# Reading an Acidic, Helical Surface: Minibinder Variants Against a Bacillales AAA Family ATPase

The surface covered here is mostly helical, with short loop stretches at its edge. It mixes a few greasy side chains with many acidic ones, plus an asparagine, a histidine and some small residues. A binder therefore has to supply both nonpolar contact and well-placed polar or positive groups. The target is an AAA family ATPase from Bacillales, and the sequence shown may be a single domain of it.

Target sequence: MRMKNHQTSAVYVISGPAGVGKSTISTALANKLERSAYISGDDISHMHINGRKKPWESKEELSLIWDNILSLVRNFVKYGNDVVVDYIAFPQEAIWLYENVKDLNVTVMYVVLWADGKTLSQRDEMRPPEQQMGERCLILLNEFHASGFDRKHLLDTSGKRKDDIDEMIDEIMSNQRFRIC

Starting binder, a minibinder of 92 residues: QAEAARRRAESVARRLRARVEAGEIGRHLAAFLFLLEEALAGDWYSDLDRFERLMRRLFEREAKKDPKLSPETRRLFEELIEAVVARFRARQ

Predicted starting complex, target first:
């Protein structure tokens, strides 16, 4: 049975530089929500097989990814779910998503998971050499700084451990500073 | 020796910050300056040769995006990278 939900759904956009732990936090958040969907932007991106371009080199490819994310978000919300979007979103993508779902009377929470350059570099060094991101972690950290995003959306994970995950999730769910509007 | 390197890094960072405030540095290099300021404020250690290479590569990427970058400002960024690395090496 698929019915319109009279309760307000929440859409969580979990963003941050590469290597910050977005998928760990996003999946834990989705598992804690009673009715929820988890959307990995990376998984959506890789649905495109032949003709796919790198999203960081093609505005058209990035737009396709966000259009697909939006479609899925709208569908899950219409069926009474909260939605967790796990993807690198700068302020413009998060605001764009809000503008395109606000007709559904949803709350949109934008969270930029954060780690300082030391923490990101240390985490990257612990990866197998073929999986190390190298300078990309720091490039994306710099892009977030240059974006001028409102730091109220920042959740600092520097020095946080796995035991802190539940506390971070509770903050994401309850703290209105993350709300776009 | 580490304190001397730290004071040199802090001096160069203040000079660069003043140029940001004066509008002489674009947003991409201003973000890079902020990253170096954060590194200077904390303890950054692991592979210092890797750190130096990453900072120099990141600097060059951001410099290409900044049409305002003067030779004097470029030299200050290079001095800052050197001083930050020297501070961390002196603490090993």
């Amino acid at each position: 049975m698929r019915m319109k939900n009279h309760q307000t759904s929440a859409v969580y956009v979990i963003s941050g530089p590469a290597g910050v732990g977005k998928s760990t936090i996003s999946t834990a958040l989705a598992n804690k929500l009673e009715r929820s969907a988890y959307i990995s932007g990376d998984d959506i991106s890789h649905m495109h097989i032949n003709g796919r371009k790198k999203p960081w080199e093609s505005k058209e490819e990035l737009s396709l990814i966000w259009d697909n994310i939006l479609s899925l978000v709208r569908n899950f919300v219409k069926y009474g779910n909260d939605v967790v979007v796990d993807y690198i979103a700068f302020p413009q993508e998060a605001i764009w998503l809000y503008e395109n779902v606000k007709d559904l009377n949803v709350t949109v929470m934008y969270v930029v998971l954060w780690a300082d350059g030391k923490t990101l570099s240390q985490r990257d060094e612990m990866r197998p050499p073929e999986q190390q991101m190298g300078e990309r972690c720091l490039i994306l950290l710099n892009e977030f700084h240059a974006s001028g995003f409102d730091r109220k959306h920042l959740l600092d994970t520097s020095g946080k451990r796995k035991d802190d995950i539940d506390e971070m999730i509770d903050e994401i769910m309850s703290n209105q500073r993350f709300r776009i509007c | 020796q580490a304190e001397a390197a730290r004071r040199r890094a802090e001096s160069v960072a203040r000079r660069l910050r003043a140029r940001v405030e004066a509008g002489e540095i674009g947003r991409h290099l201003a973000a890079f300056l902020f990253l170096l300021e954060e590194a200077l404020a904390g303890d950054w250690y692991s592979d210092l040769d890797r750190f130096e290479r990453l900072m120099r590569r990141l600097f060059e990427r951001e410099a290409k995006k900044d049409p305002k970058l003067s030779p004097e400002t470029r030299r200050l960024f290079e001095e800052l990278i050197e001083a930050v690395v020297a501070r961390f090496r002196a603490r090993q």

On the target, the greasy part is L138, I139 and L141. The acidic part is D116, D124, E125, E135 and E143, and N142, H145 and A146 lie along the same helical face. Target residues named in these notes are all numbered above 100; binder residues all fall at 92 or below.

The structures and the verdicts on binding are both computed by a prediction model, and no variant was tested in the lab. For the starting binder, the model settles on no dependable placement, so the first parent sequence has no trustworthy contacts to list.

## 1. F32→L + E38→Y

Both mutations fall on the binder's helix 2. F32→L trades an aromatic side chain for a smaller greasy one, and E38→Y replaces a negative charge with an aromatic ring. What F32 and E38 touch in the parent sequence is unknown.

The pair is predicted to bind worse, so the parent sequence stays. The variant has no reliable placement either, and the contacts cannot say which mutation matters.

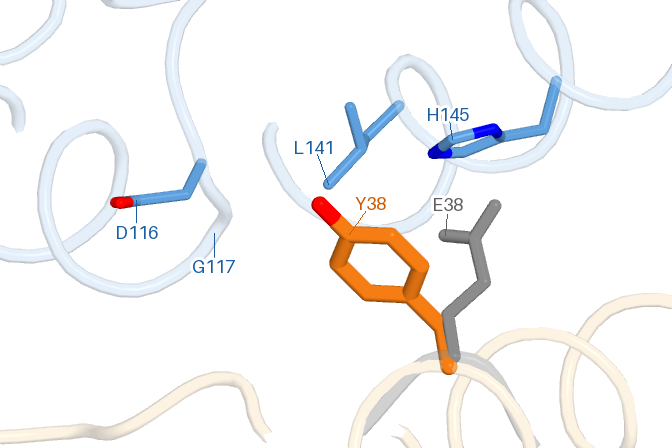
Close-up of E38→Y, with the old binder laid onto the new pose: old side chain gray, new one orange, and target residues D116, G117, L141 and H145 blue. Throughout, dashed lines are the polar contacts of just the one model drawn; the text goes by what most predictions agree on, which may be fewer bonds.

## 2. E38→T

Here position 38 changes alone, from a charged glutamate to a small, polar threonine. The glutamate's partners in the parent sequence remain undefined.

The mutation is predicted to be harmful and is dropped. With no dependable pose before or after, the contacts offer no explanation.

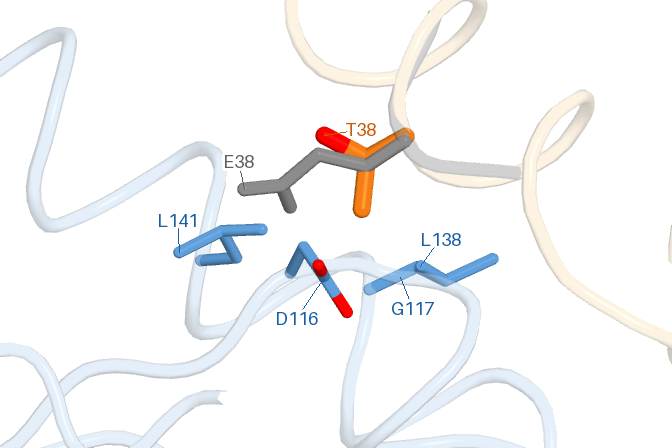
Close-up of E38→T, with the old binder laid onto the new pose and target residues D116, G117, L138 and L141 drawn.

## 3. R27→W

R27 sits near the start of helix 2. The mutation swaps a long, positively charged side chain for a large aromatic one. No contact can yet be assigned to the arginine.

The variant comes out behind in the prediction, and R27 is kept. The loss of positive charge may matter against so acidic a target, but no reliable pose supports that directly.

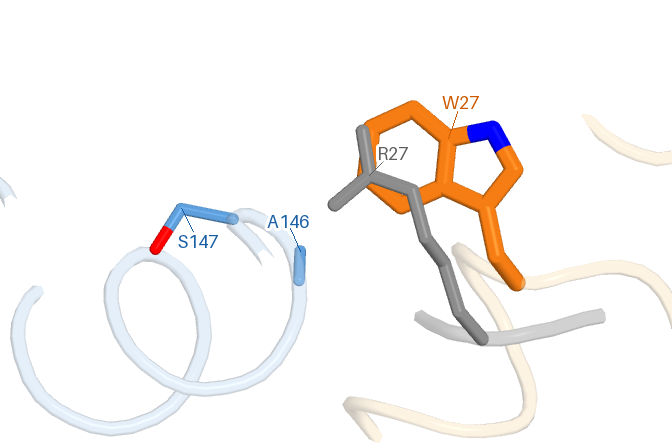
Close-up of R27→W, with target residues A146 and S147 drawn.

## 4. E38→I

Position 38 now receives isoleucine, which is greasy and uncharged. As before, the parent sequence gives no dependable contacts for E38.

This variant is predicted to bind worse, and the parent sequence stands. Tyrosine (tried alongside F32→L), threonine and isoleucine differ widely, yet all lose the glutamate's charge. That may be the common thread, though no contact confirms it.

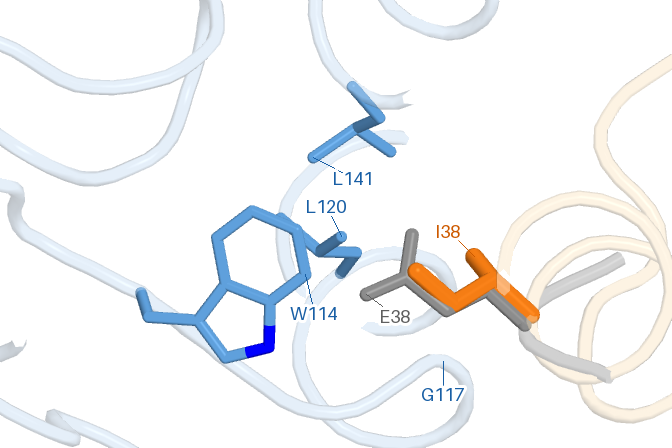
Close-up of E38→I, with the old binder laid onto the new pose and target residues W114, G117, L120 and L141 drawn.

## 5. A31→I + E62→F

A31→I enlarges a small residue on helix 2, while E62→F puts an aromatic ring in place of a charge on helix 3. Neither old residue has a defined partner.

Together they are predicted to be harmful, and neither is carried forward. The pose remains unsettled, so the fault cannot be assigned to one or the other.

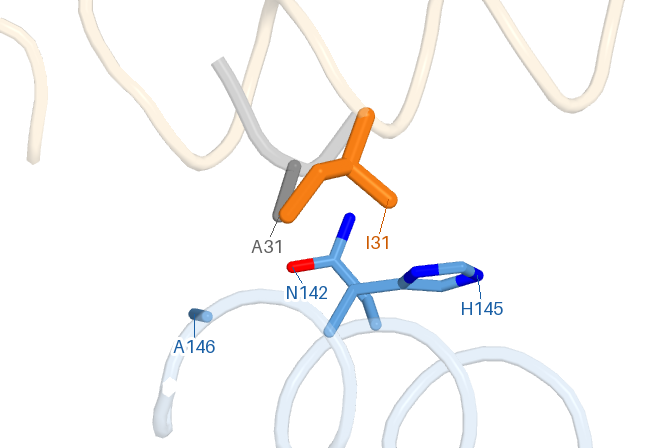
Close-up of A31→I, with target residues N142, H145 and A146 drawn.

## 6. E62→M

At position 62 on helix 3, methionine replaces glutamate: a flexible, nonpolar side chain for a negatively charged one. The glutamate's contacts are still unknown.

The variant is predicted to bind better and becomes the parent sequence. The model now finds a dependable placement, in which M62 rests against the target's N142. Removing a negative charge close to the target's E143 is a plausible reason for the gain.

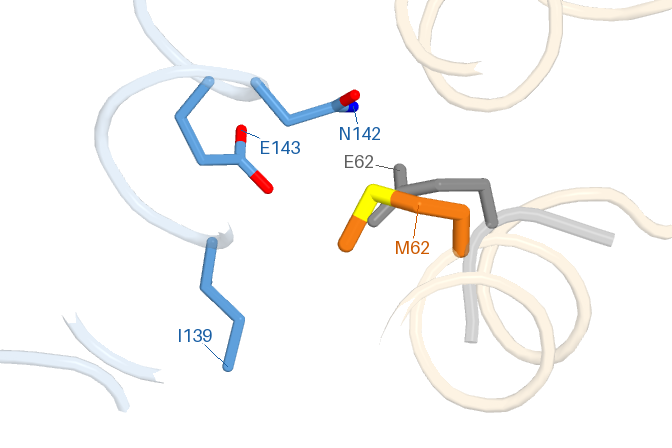
Close-up of E62→M, with target residues I139, N142 and E143 drawn.

## 7. S46→R

S46 lies in the loop between helices 2 and 3, where it hydrogen-bonds to the target's E125. The mutation brings in a long, positively charged side chain.

The prediction calls it harmless, with no real change, and the parent sequence stays. R46 only grazes E125 and M126, and the binder's R50 loses its packing against E125. The added charge seems to gain little because its contact is so slight.

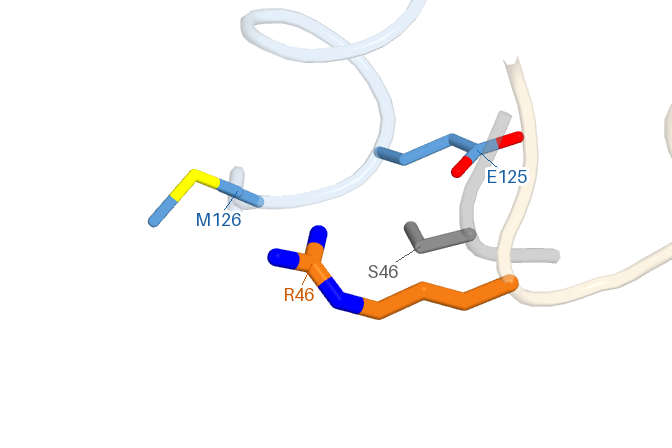
Close-up of S46→R, with target residues E125 and M126 drawn.

## 8. R27→Y

With a pose in hand, R27's role is visible: its side chain hydrogen-bonds to the backbone of the target's A146 and packs against that residue. The mutation substitutes tyrosine, which is aromatic and uncharged.

The variant is predicted to bind far worse, and it is rejected. The dependable pose disappears. Neither tyrosine nor the earlier tryptophan carries arginine's positive charge, which may be part of what this position needs.

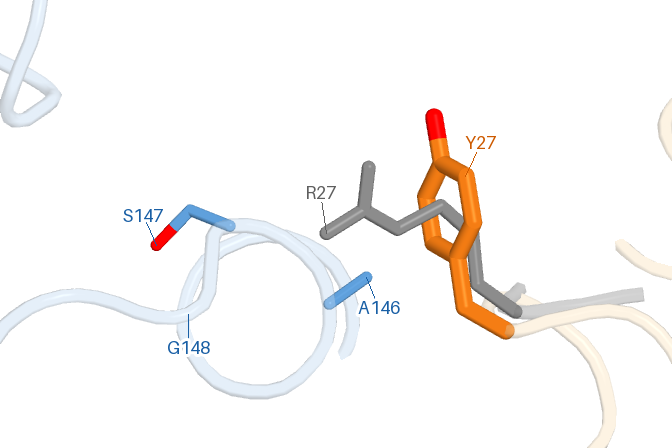
Close-up of R27→Y, with target residues A146, S147 and G148 drawn.

## 9. F32→S + R57→M

F32, on helix 2, makes a backbone hydrogen bond to the target's N142. R57, on helix 3, packs against E135 and forms a salt bridge with it. The mutations put a small polar residue at 32 and a flexible nonpolar one at 57.

The pair comes out far ahead in the prediction, and both mutations enter the parent sequence. S32 keeps the backbone bond and adds a side-chain hydrogen bond to N142. M57 packs on E135 and I139, and the binder's L35 now packs on L141, N142 and H145. In exchange, R27 loses its packing on A146, and R61 loses its packing and salt bridge with E135. A better polar match at N142 and more greasy contact could both contribute, but this pair cannot separate them.

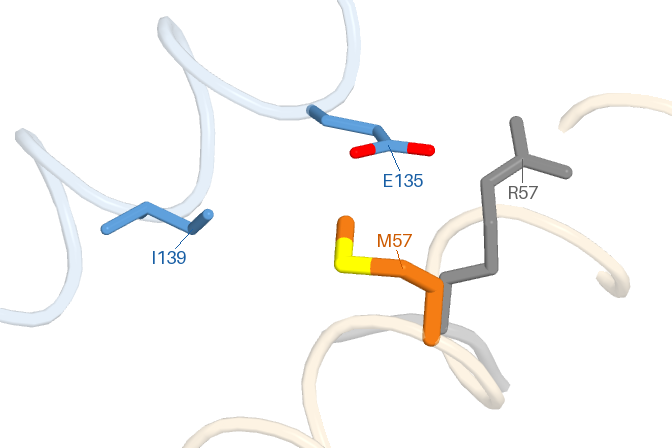
Close-up of R57→M, with target residues E135 and I139 drawn.

## 10. H28→V

H28 makes a backbone hydrogen bond to the target's N142 and a side-chain hydrogen bond to E143. Valine is smaller and wholly nonpolar.

The mutation is predicted to be severely harmful, and H28 stays. No reliable pose survives. Valine's side chain cannot hydrogen-bond to E143, which likely contributes.

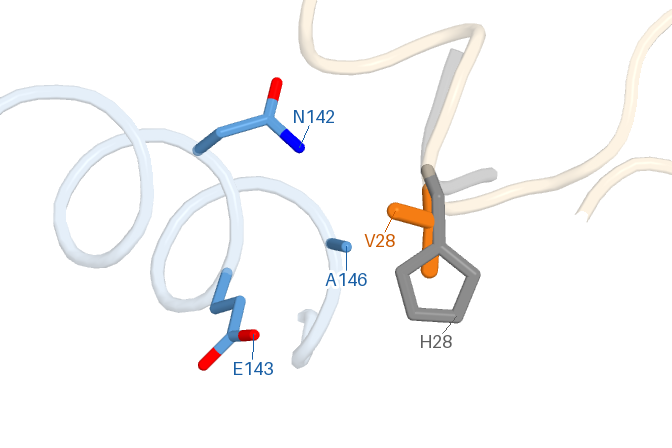
Close-up of H28→V, with target residues N142, E143 and A146 drawn.

## 11. M55→Y + M62→F

Both mutations replace a flexible methionine on helix 3 with an aromatic residue. M55 packs on the target's L138, and M62 packs on N142 and E143.

The variant is predicted to bind far worse, so the parent sequence is unchanged. Y55 makes only glancing contact with L138, and F62 keeps N142 but not E143. H28 gains packing on A146, while K65 loses its salt bridge with E143. The rigid rings may fit less well than methionine, though the two effects remain entangled.

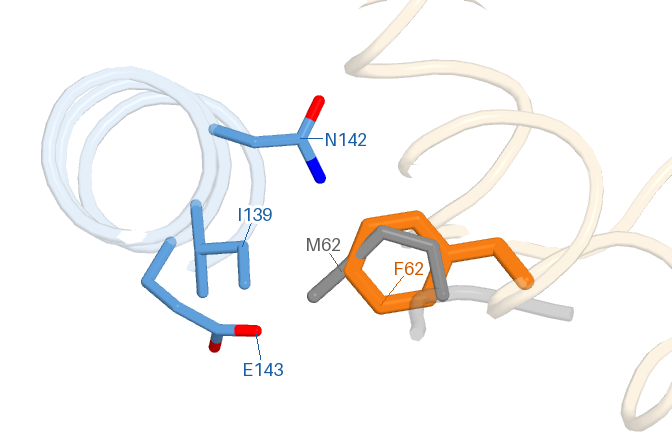
Close-up of M62→F, with target residues I139, N142 and E143 drawn.

## 12. H28→Y

Position 28 now changes from histidine to tyrosine, a larger aromatic side chain that still has a polar group. The histidine's bonds are to N142, through its backbone, and to E143.

The variant comes out behind in the prediction and is not kept. Y28 holds the backbone bond and packs on A146, but loses the bond to E143. Elsewhere, R27 trades its hydrogen bond to A146's backbone for packing on that residue, M62 loses E143, and R61 gains a salt bridge with E135. The lost polar contact with E143 is the likeliest cost.

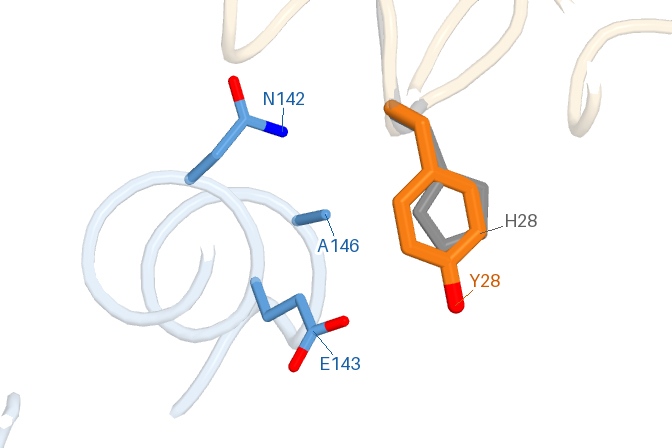
Close-up of H28→Y, with target residues N142, E143 and A146 drawn.

## 13. S32→L

S32 bonds to the target's N142 through both its backbone and its side chain. Leucine is larger and has no polar group in its side chain.

The mutation is predicted to be strongly harmful, and serine remains. The dependable pose is lost. Leucine cannot replace the side-chain hydrogen bond, a reasonable explanation for the drop.

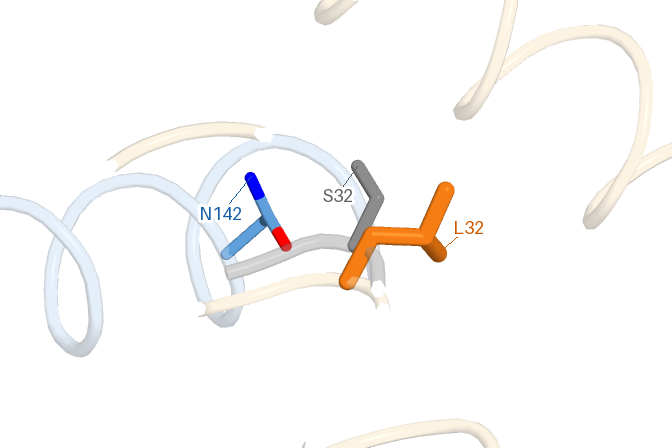
Close-up of S32→L, with target residue N142 drawn.

## 14. F34→T + R50→N

F34, on helix 2, packs on the target's H145. R50, on helix 3, forms salt bridges with D124 and E125, packs on E125 and hydrogen-bonds to Q132. Both replacements are smaller, and the second also removes a positive charge.

The prediction shows practically no difference, and the parent sequence stays. T34 still packs on H145, while N50 barely reaches E125. The binder's L54 loses G134, but R53 gains a salt bridge with E135. That new charge pairing may offset some of what R50 gave up.

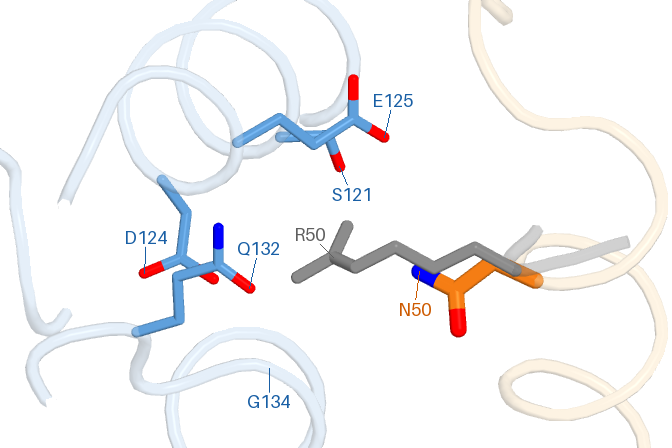
Close-up of R50→N, with target residues S121, D124, E125, Q132 and G134 drawn.

## 15. H28→L

Leucine takes the place of H28, removing the side chain that hydrogen-bonds to E143. The backbone bond to N142 does not depend on the side chain's chemistry.

The variant is predicted to bind far worse, and histidine is retained. L28 keeps the backbone bond and packs on A146. E38 gains packing on D116 and R61 a salt bridge with E135, but M57 loses I139, M62 loses E143, and K65 loses its salt bridge with E143. Like valine and tyrosine, leucine fails to preserve the E143 bond, and extra greasy contact does not appear to compensate.

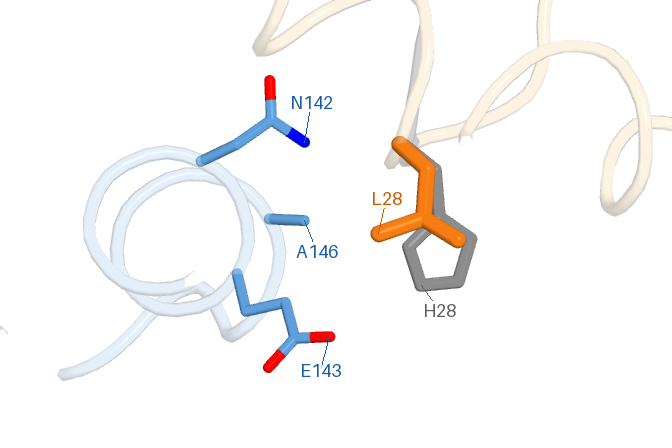
Close-up of H28→L, with target residues N142, E143 and A146 drawn.

## 16. F88→R

F88 is on helix 4 and has no steady contact with the target. The mutation replaces its aromatic ring with a long, positively charged side chain.

The variant is predicted to bind better, and R88 joins the parent sequence. R88 does not touch the target steadily either. Y45 and S46 gain backbone hydrogen bonds to S121 and E125, and R61 gains a salt bridge with E135. Against that, D43 loses its backbone bond to K118, and R50 loses its packing and salt bridge with E125. These mixed, indirect shifts do not clearly explain the gain.

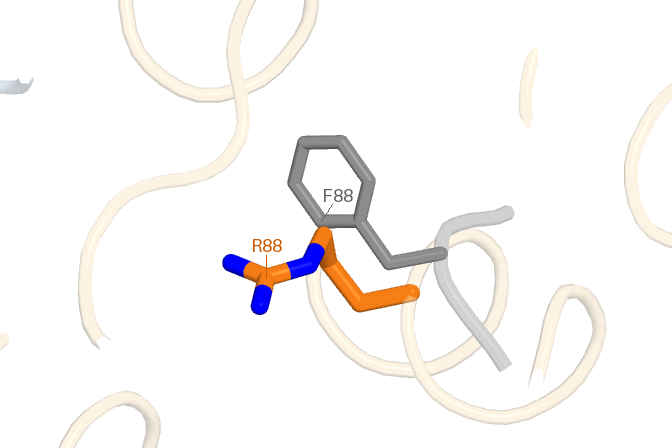
Close-up of F88→R, with no target residue close enough to be drawn.

## The resulting design

The best design overall is this last variant, which carries F32→S, R57→M, E62→M and F88→R. It is predicted to bind far better than the starting binder, with a confident modelled interface.

Final binder: QAEAARRRAESVARRLRARVEAGEIGRHLAASLFLLEEALAGDWYSDLDRFERLMRMLFERMAKKDPKLSPETRRLFEELIEAVVARRRARQ

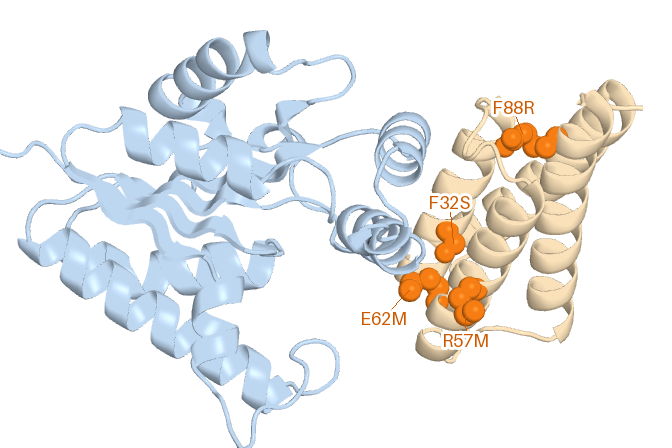
The whole final complex, with the target pale blue, the binder pale orange, and the side chains that differ from the start shown as orange spheres.

## What this target wants from a binder

The predictions favor polar precision on helix 2. Position 27 wants arginine, which reaches A146's backbone; both aromatic replacements lose. Position 28 wants histidine, which bonds to E143; valine, leucine and tyrosine all fall short. Position 32 favors small, polar serine beside N142, and leucine there is strongly disfavored. Glutamate is preferred at 38, for reasons the contacts leave open.

Helix 3 needs flexible greasy side chains flanked by positive ones. Methionine at 62 beats glutamate, while phenylalanine there appears only in losing pairs. Methionine at 57 looks favorable, but it arrived with F32→S, so its own share is unknown. In the final model, L35, L54 and L58 cover the greasy patch and its neighbors, W44 packs near L138, and R50, R61 and K65 pair with D124, E135 and E143. Most of these supporting positions were never varied alone.

Some sites look more tolerant: S46→R changes little, as does F34→T with R50→N, although a pair can hide opposing effects. Position 88 shows that a residue away from the interface can still matter to the prediction. Above all, avoid trading a polar contact with N142 or E143 for greasy bulk, and avoid giving up the positive charge at position 27.